Interviewer: What chemical problem does this site pose?

Designer: The target, a GLPGLI family protein from Flavobacteriia, presents a strand edge needing hydrogen-bond partners, beside hydrophobic side chains bordered by charges. A binder must accommodate them together. All structures and binding effects here are computed, not measured.

Interviewer: The target sequence is: MRKTIFLILILQSSLTFAQIQQYFFVDDVEVVEYLYVKICIGENGETISVTEIPERTTYKNKDIIQQIIEYRKGIDFLPGSKFSNQCFDYPFTIVNSKYESMTEMDSNCVAEFGKGKYRYINPEYRDVKIKRRKRKQIEKTKDSKSVYKIEWISPCNYVLTYLKVSKPEYEYLIGQKIDVKIIDVLENGNYVYYSNLSDRTYGFGEMEKL

The starting minibinder is: MILRLRMPNGEERTIRATDRSSNEADLPTEEAKEMIIEEAISIARGHGAKELTFTFNGVEYTFDLER

Predicted complex (target, then binder):
């Protein structure tokens, strides 16, 4: 399945439904890693299976992976659920526990990160090309393009406003705002961020400056 | 988003998560709300919680799960 990739996963197109995607906080990751599973739900809303998708998973602790899988197997939807009789991919975001507060840095991030080219560290978004200018950000893949206004509302907090999208199904996003807080800058120069779109959808990740 | 769970023994658990639609482009906010509420309740029941509190789109919800 090919994903159209933006900062927030709401632009993925497969089956139409909304989900809760849980964070797990651990001490054995540097910043963030991912566990992807396929969840299959029965006709009565029961979870039939939870199976790791190894090629999408970056987290390596097999014991914790198995604990998360067993945890998810214990969660059933109600009979008649919209999730019934389906299988779907489900990500768990595994975050270093030091980031649990998700607090914006007290630093001059805009001096370093106000311009340039960027890439998401998450392998699921490796093909997204990001070009940042003083007032605009462009994100492109093979199949899509989005243009944003970028405004730094504090030294480590910027807002992206959708100006243009290349796919009709994403036109409803035009005018919507993504608030991005830089919460850490790593020794390698990457920054760690927490984002939200219109108080509904939140993202956490790591960004590399190219 | 934070799901706050009250356990039978009085313990509170918190789950940090994101509310995300895999196809949100096609879902009105009200339909997304209904699905998020259903999943939040399912998560809380999987924990064996008696009560669930969370905020979605600026509105706080509380559910008594003993029923």
């Amino acid at each position: 399945m090919r994903k159209t990739i933006f900062l927030i996963l709401i632009l993925q197109s497969s089956l139409t439904f909304a989900q809760i995607q849980q964070y797990f906080f651990v001490d054995d990751v540097e910043v963030v890693e991912y566990l992807y599973v396929k969840i299959c739900i029965g006709e009565n809303g029961e979870t039939i299976s939870v199976t790791e998708i190894p090629e999408r998973t970056t987290y390596k602790n097999k014991d914790i992976i198995q604990q998360i899988i067993e945890y998810r197997k214990g969660i059933d939807f109600l009979p008649g659920s919209k999730f019934s009789n389906q299988c779907f991919d489900y990500p768990f975001t595994i975050v270093n526990s030091k980031y649990e507060s998700m607090t914006e840095m007290d630093s001059n991030c805009v001096a370093e990160f106000g311009k340039g080219k960027y890439r998401y560290i998450n392998p699921e978004y490796r093909d997204v090309k990001i070009k940042r200018r003083k007032r605009k950000q462009i994100e492109k893949t093979k199949d899509s393009k989005s243009v944003y206004k970028i405004e730094w509302i504090s030294p480590c907090n910027y807002v992206l406003t959708y100006l243009k999208v290349s796919k009709p199904e994403y036109e409803y996003l035009i005018g919507q705002k993504i608030d991005v807080k830089i919460i850490d800058v790593l020794e390698n120069g990457n920054y760690v961020y927490y984002s939200n779109l219109s108080d509904r959808t939140y993202g956490f990740g790591e960004m590399e400056k190219l | 988003m934070i799901l706050r769970l009250r356990m039978p023994n009085g313990e509170e658990r918190t789950i940090r998560a994101t509310d995300r639609s895999s196809n949100e482009a096609d879902l009105p906010t009200e339909e997304a709300k209904e699905m998020i509420i259903e999943e939040a309740i399912s998560i809380a029941r999987g924990h064996g919680a008696k009560e669930l509190t969370f905020t979605f789109n600026g509105v706080e919800y509380t559910f008594d799960l003993e029923r």

Take the binder mutations E24P+G46A. Glu24 grazes target Tyr172 and Arg200, and Gly46 grazes target Gly74 and Ile75.

Designer: The variant ranks higher and becomes the current lead. Pro24 rests against target Tyr172 and Ala46 against target Ile75; either nonpolar contact might help.

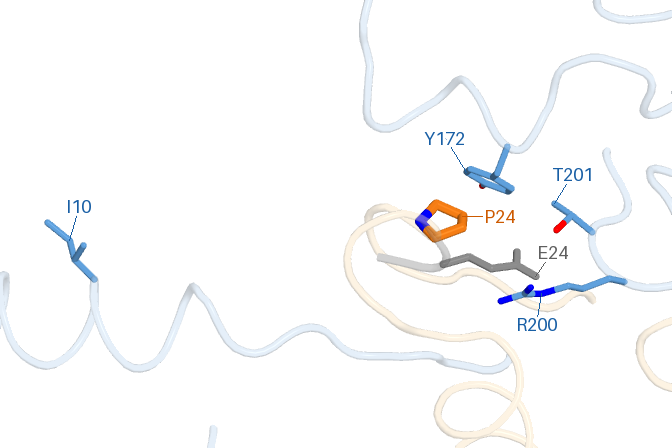
E24P (old side chain gray, new orange) beside target Tyr172 and Arg200 (blue). Throughout, dashed lines are the polar contacts of just the one model drawn; the description keeps to bonds found in a majority of the models.

Interviewer: L27F+I36V+I43V? Leu27 touches target Thr16 through Ala18, and both isoleucines meet target Ile20.

Designer: The predicted effect is negative. Phe27 moves to target Tyr172 and Arg200, while both valines reach less of the target, probably loosening the helix's fit.

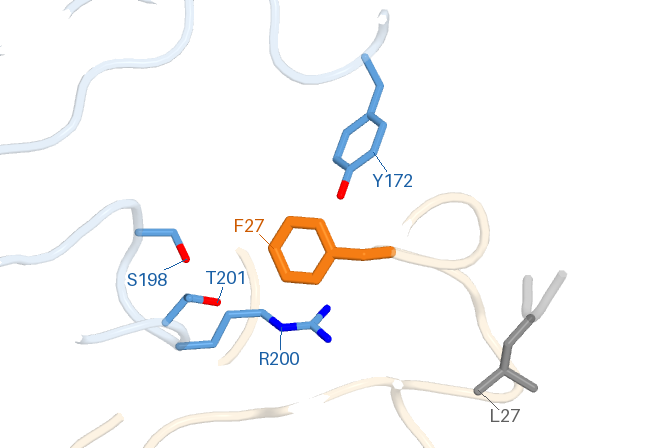
L27F near target Tyr172 and Arg200, with the old binder overlaid on the new pose.

Interviewer: D26S+M35E+S42E? Asp26 brushes target Thr16, Met35 contacts target Phe17 and Phe83, and Ser42 meets target Phe77.

Designer: It is predicted to weaken binding greatly, and no reliable pose emerges. Carboxylates may be costly against those aromatic rings.

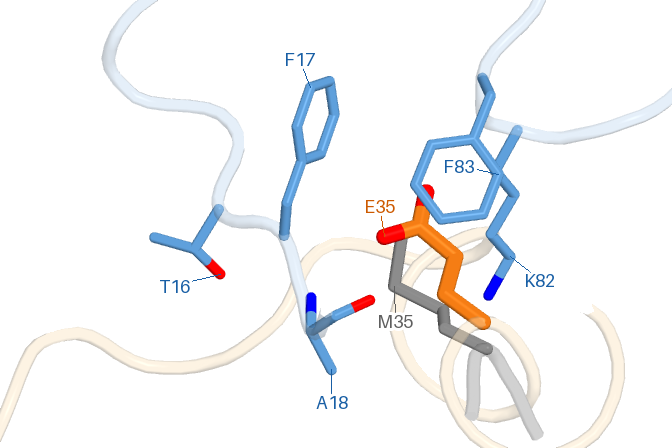
M35E overlaid on the earlier pose, near target Phe17 and Phe83.

Interviewer: S22P+S42A+A46G? The serines hydrogen-bond to the target backbone at Phe17 and Asp76, and Ala46 touches target Ile75.

Designer: The calculation favors it, making it the current lead. Pro22 nestles against target Leu15, Phe17 and Ala18, and Ala42 retains target Phe77. Nonpolar packing plausibly outweighs the lost hydrogen bonds, even with Gly46 restored.

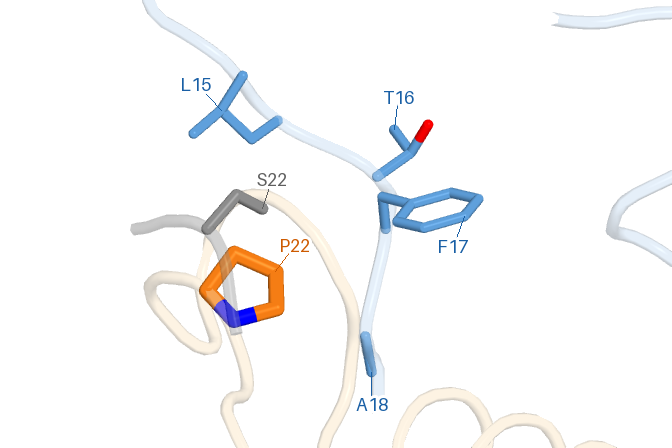
S22P beside target Leu15, Phe17 and Ala18.

Interviewer: S21E+E31Q+A42V? Ser21 hydrogen-bonds to target Arg200, Glu31 pairs with target Lys82, and Ala42 meets target Phe77.

Designer: It ranks far lower. The pose shifts, Glu21 bonds to target Tyr125, and the salt bridge disappears. Val42 spreads across target Ile75 through Phe77, where branching may displace the helix.

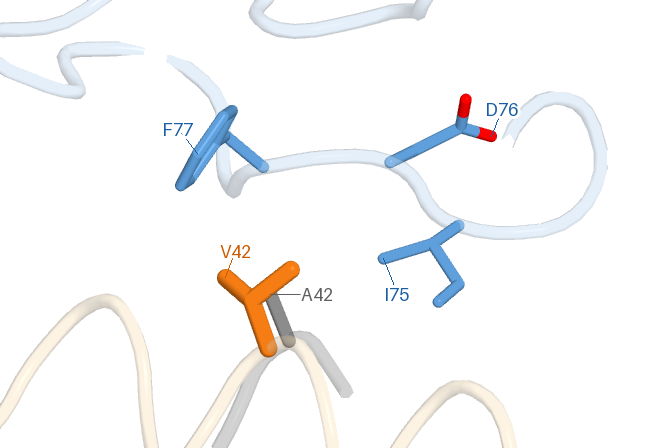
A42V beside target Ile75, Asp76 and Phe77.

Interviewer: A17S+T18F+P22E? Ala17 touches target Gln22, Thr18 hydrogen-bonds to target Gln21 and Tyr23, and Pro22 covers target Phe17.

Designer: This is strongly disfavored by the calculation. Phe18 reaches target Phe204 in a shifted pose, while Ser17 and Glu22 largely disengage. Lost packing is a possible cause.

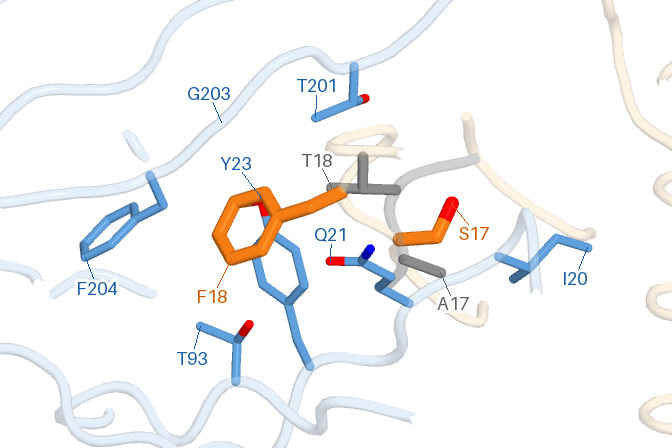
T18F+A17S near target Gln21, Tyr23 and Phe204.

Interviewer: R16V+A32T+I36Y? Arg16 lies across target Tyr23, Phe25 and Met102, Ala32 grazes target Ala18, and Ile36 spans target Ala18 through Ile20.

Designer: Binding is predicted to weaken. The pose moves, Val16 loses target Met102, Tyr36 loses target Ala18, and Thr32 adds little, suggesting a poorer fit.

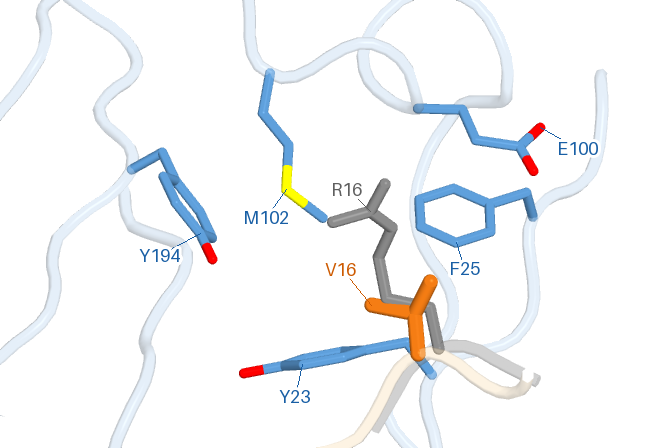
R16V near target Tyr23, Phe25 and Met102.

Interviewer: T18F+M35Q? Thr18 also touches target Thr201 and Tyr202, and Met35 sits against target Phe17 and Phe83.

Designer: The pair is predicted to be tolerated, ranking about level, so the current lead stays. Phe18 keeps the backbone bond to target Gln21. Gln35 retains both rings and bonds to target Ala18's backbone, apparently an adequate substitute.

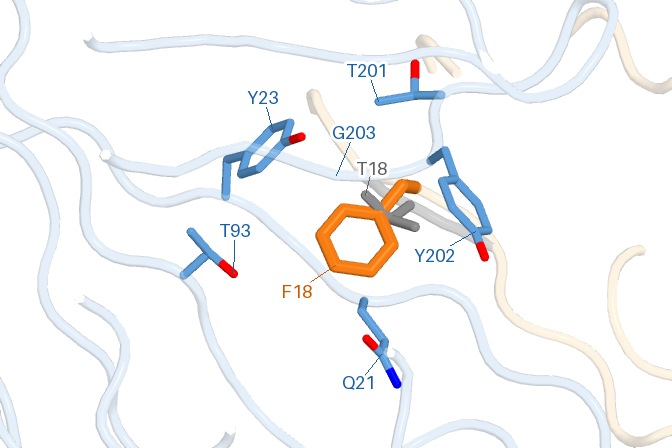
T18F near target Gln21 and Tyr23.

Interviewer: T18W+P22L+P24S? Thr18 pairs with target Gln21, and the prolines touch target Phe17 and Tyr172, respectively.

Designer: The predicted effect is strongly negative. Trp18 preserves the pairing, but Leu22 turns toward target Tyr172 and Ser24 toward target Phe17. That loop rearrangement may be responsible.

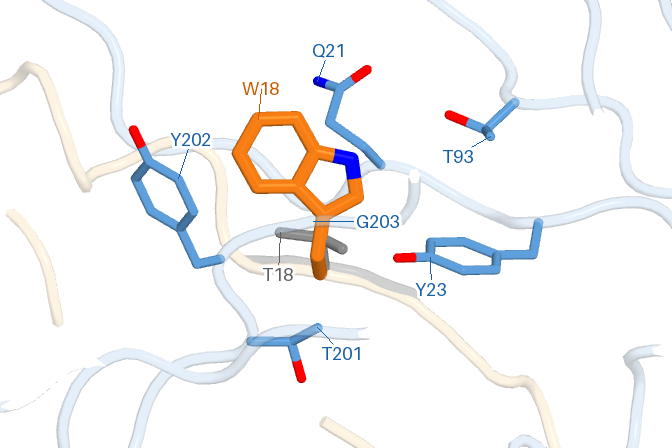
T18W near target Gln21, Tyr23 and Tyr202.

Interviewer: A17R+A32E+E34D? Ala17 meets target Gln22, while Ala32 and Glu34 only skim target Ala18 and Lys82.

Designer: It ranks much lower. Asp34 forms a salt bridge with target Lys82, but Arg17 pairs with target Tyr202's backbone and binder Arg16 leaves target Tyr23. Disrupted strand pairing is the likely cost.

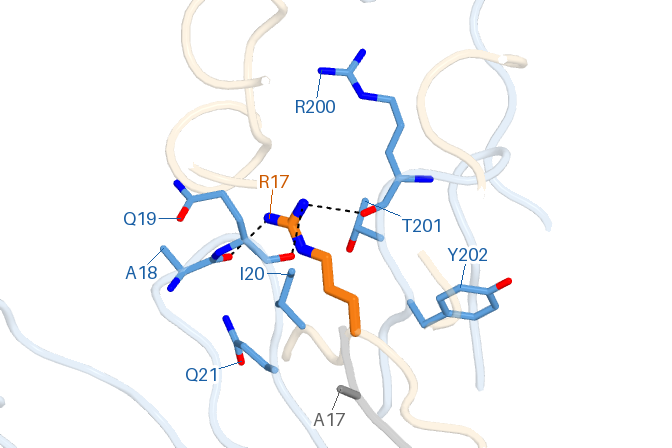
A17R near target Thr201 and Tyr202.

Interviewer: E31R+E38L? Glu31 pairs with target Lys82, and Glu38 hydrogen-bonds to target Ser81.

Designer: It is predicted to be very damaging, with no dependable pose. Arginine might repel the lysine, and leucine's side chain cannot hydrogen-bond.

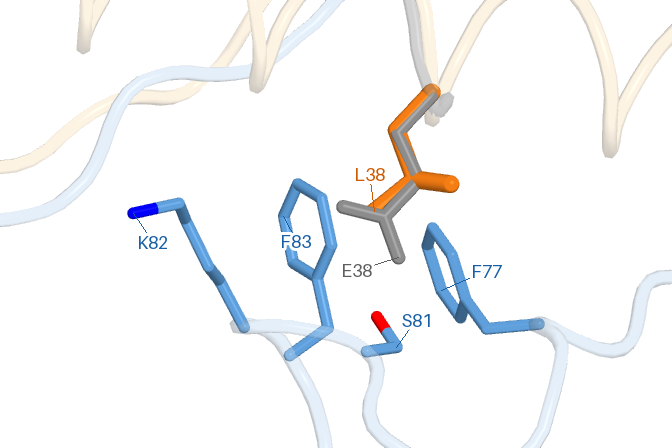
E38L overlaid on the earlier pose, near target Ser81 and Lys82.

Interviewer: I15V+D19N+E34G? Ile15 touches target Gln22, Asp19 forms a salt bridge with target Arg200, and Glu34 skims target Lys82.

Designer: The calculation disfavors it. Val15 keeps its contact, and Asn19 bonds to the target backbone at Arg200 and Tyr202 as the pose shifts. Gly34 might destabilize the helix.

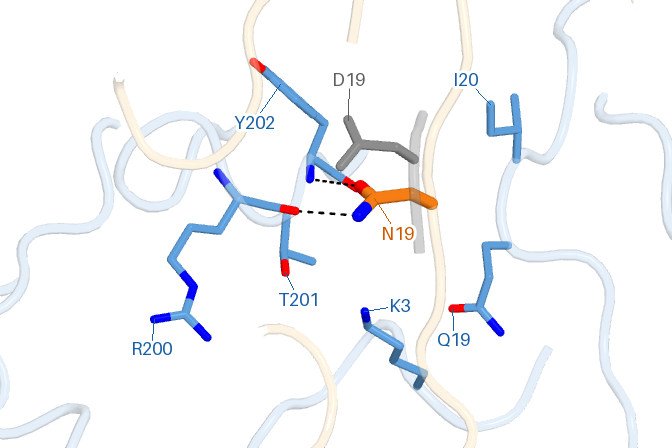
D19N near target Arg200 and Tyr202.

Interviewer: A17I+L27K? Ala17 contacts target Gln22, and Leu27 contacts target Thr16 and Phe17.

Designer: This ranks lower. Ile17 adds target Ile20, but Lys27 finds no stable partner, so lost loop packing may outweigh the gain.

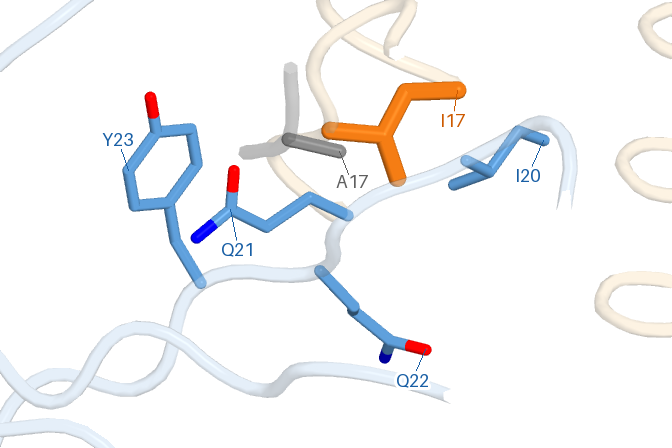
A17I beside target Ile20 and Gln22.

Interviewer: I15H+D19Q+E38I? The original residues engage target Gln22, Arg200 and Ser81, respectively.

Designer: Binding is predicted to weaken sharply. His15 and Gln19 hydrogen-bond to those same partners, but the pose shifts and Ile38 loses target Ser81, possibly an important polar anchor.

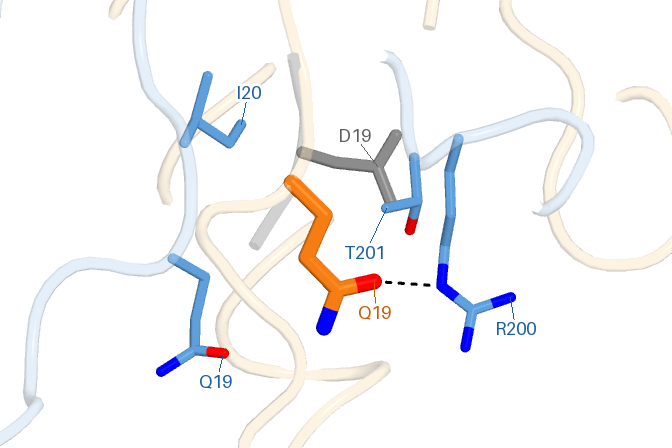
D19Q near target Arg200 and Thr201.

Interviewer: R16L+I36V+E39I? Arg16 pairs with target Tyr23, Ile36 spans target Ala18 through Ile20, and Glu39 bonds to target Arg72 and the target's Ile20 backbone.

Designer: The calculation strongly disfavors it. Leu16 keeps the pairing, but Val36 reaches only target Ile20. Ile39 retains packing without either polar bond, a likely penalty.

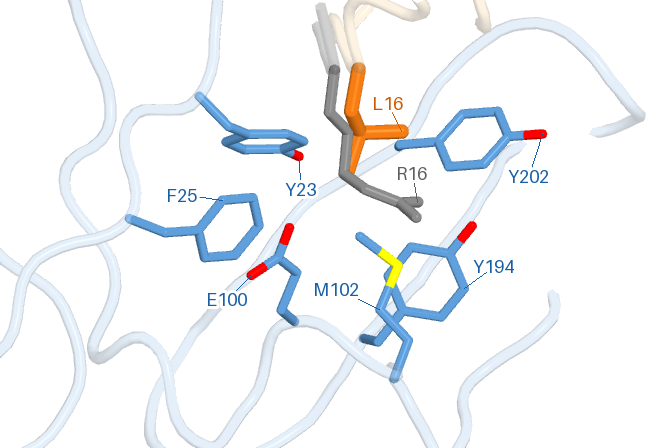
R16L near target Tyr23, Phe25 and Met102.

Interviewer: D26N+A32I+E39P? Asp26 touches target Leu15, Ala32 grazes target Ala18, and Glu39 holds target Ile20 and Arg72.

Designer: It ranks far lower, and its placement is uncertain. Proline removes the carboxylate and probably distorts the helix.

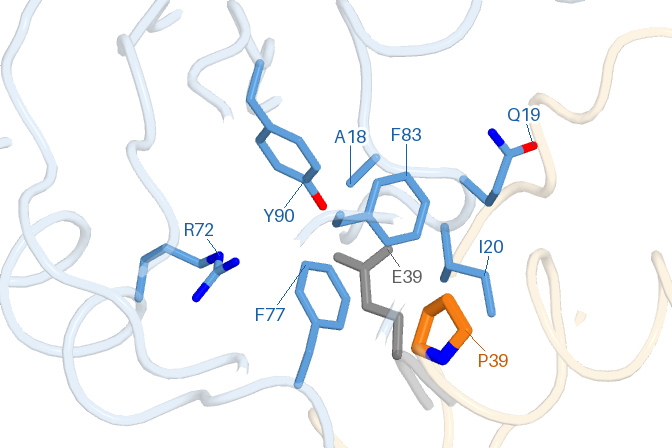
E39P overlaid on the earlier pose, near target Ile20 and Arg72.

Interviewer: N23T+M35I+E39M? Asn23 bonds to target Glu169's backbone, Met35 contacts target Phe17, and Glu39 engages target Ile20 and Arg72.

Designer: It is predicted to be highly damaging. Thr23 disengages and Ile35 loses target Phe17. Met39 keeps only the packing, again suggesting that this position needs polar bonds.

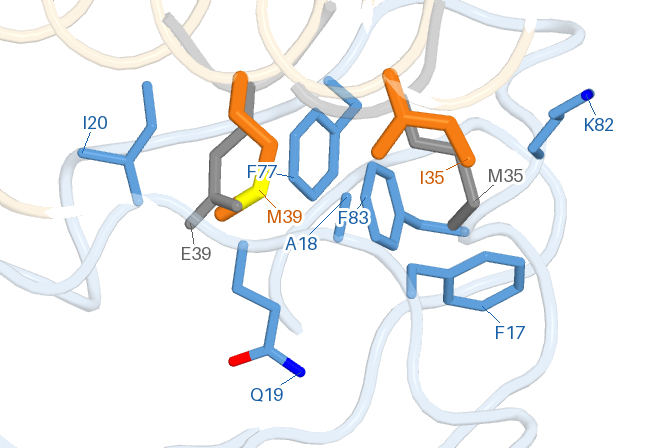
E39M+M35I near target Phe17, Ile20 and Phe83.

Interviewer: D19A+R20K+P24E? Asp19 pairs with target Arg200, Arg20 hydrogen-bonds to target Gln19, Gln21 and Tyr202, and Pro24 touches target Tyr172.

Designer: It is predicted to strengthen binding and becomes the current lead. Ala19, Lys20 and Glu24 bond through their backbones to target Arg200, Gln19 and Tyr172, respectively. The Asp19 salt bridge appears dispensable, but the contacts don't clearly explain the gain.

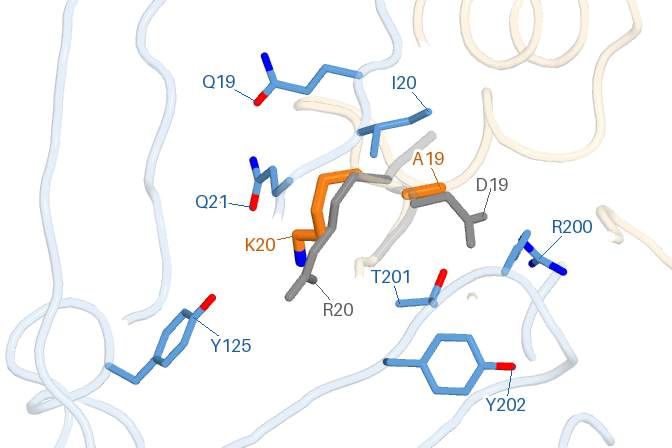
R20K+D19A near target Gln19, Gln21 and Arg200.

Interviewer: Which variant ranks highest overall?

Designer: That one, far above the start and with a confidently predicted interface. Its net mutations are D19A+R20K+S22P+S42A, giving: MILRLRMPNGEERTIRATAKSPNEADLPTEEAKEMIIEEAIAIARGHGAKELTFTFNGVEYTFDLER

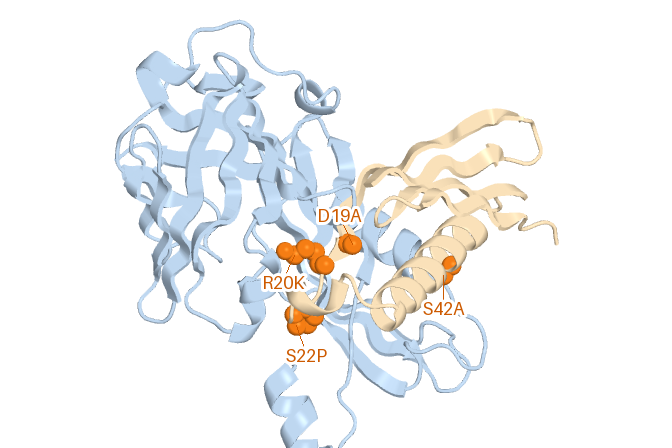
The final complex, with the target pale blue, the binder pale orange, and side chains differing from the start as orange spheres.

Interviewer: What does this target want from a binder?

Designer: The predictions favor a strand whose backbone at binder positions 16, 18 and 20 pairs with target Tyr23, Gln21 and Gln19. Long Arg16 covers target Phe25 and Met102, small alanines suit binder positions 17 and 19, and Pro22 sets the loop against target Phe17.

On the binder's helix, they favor hydrophobic Met35, Ile36 and Ile43 over target Phe83, Ile20 and Ile75, with compact Ala42 against target Phe77. Glu38 and Glu39 supply polar bonds to target Ser81, Arg72 and the Ile20 backbone.

They argue against replacing those glutamates with nonpolar residues, shortening the isoleucines, or putting charge at binder positions 35 and 42. Because the mutations always came in groups, each individual preference remains an inference.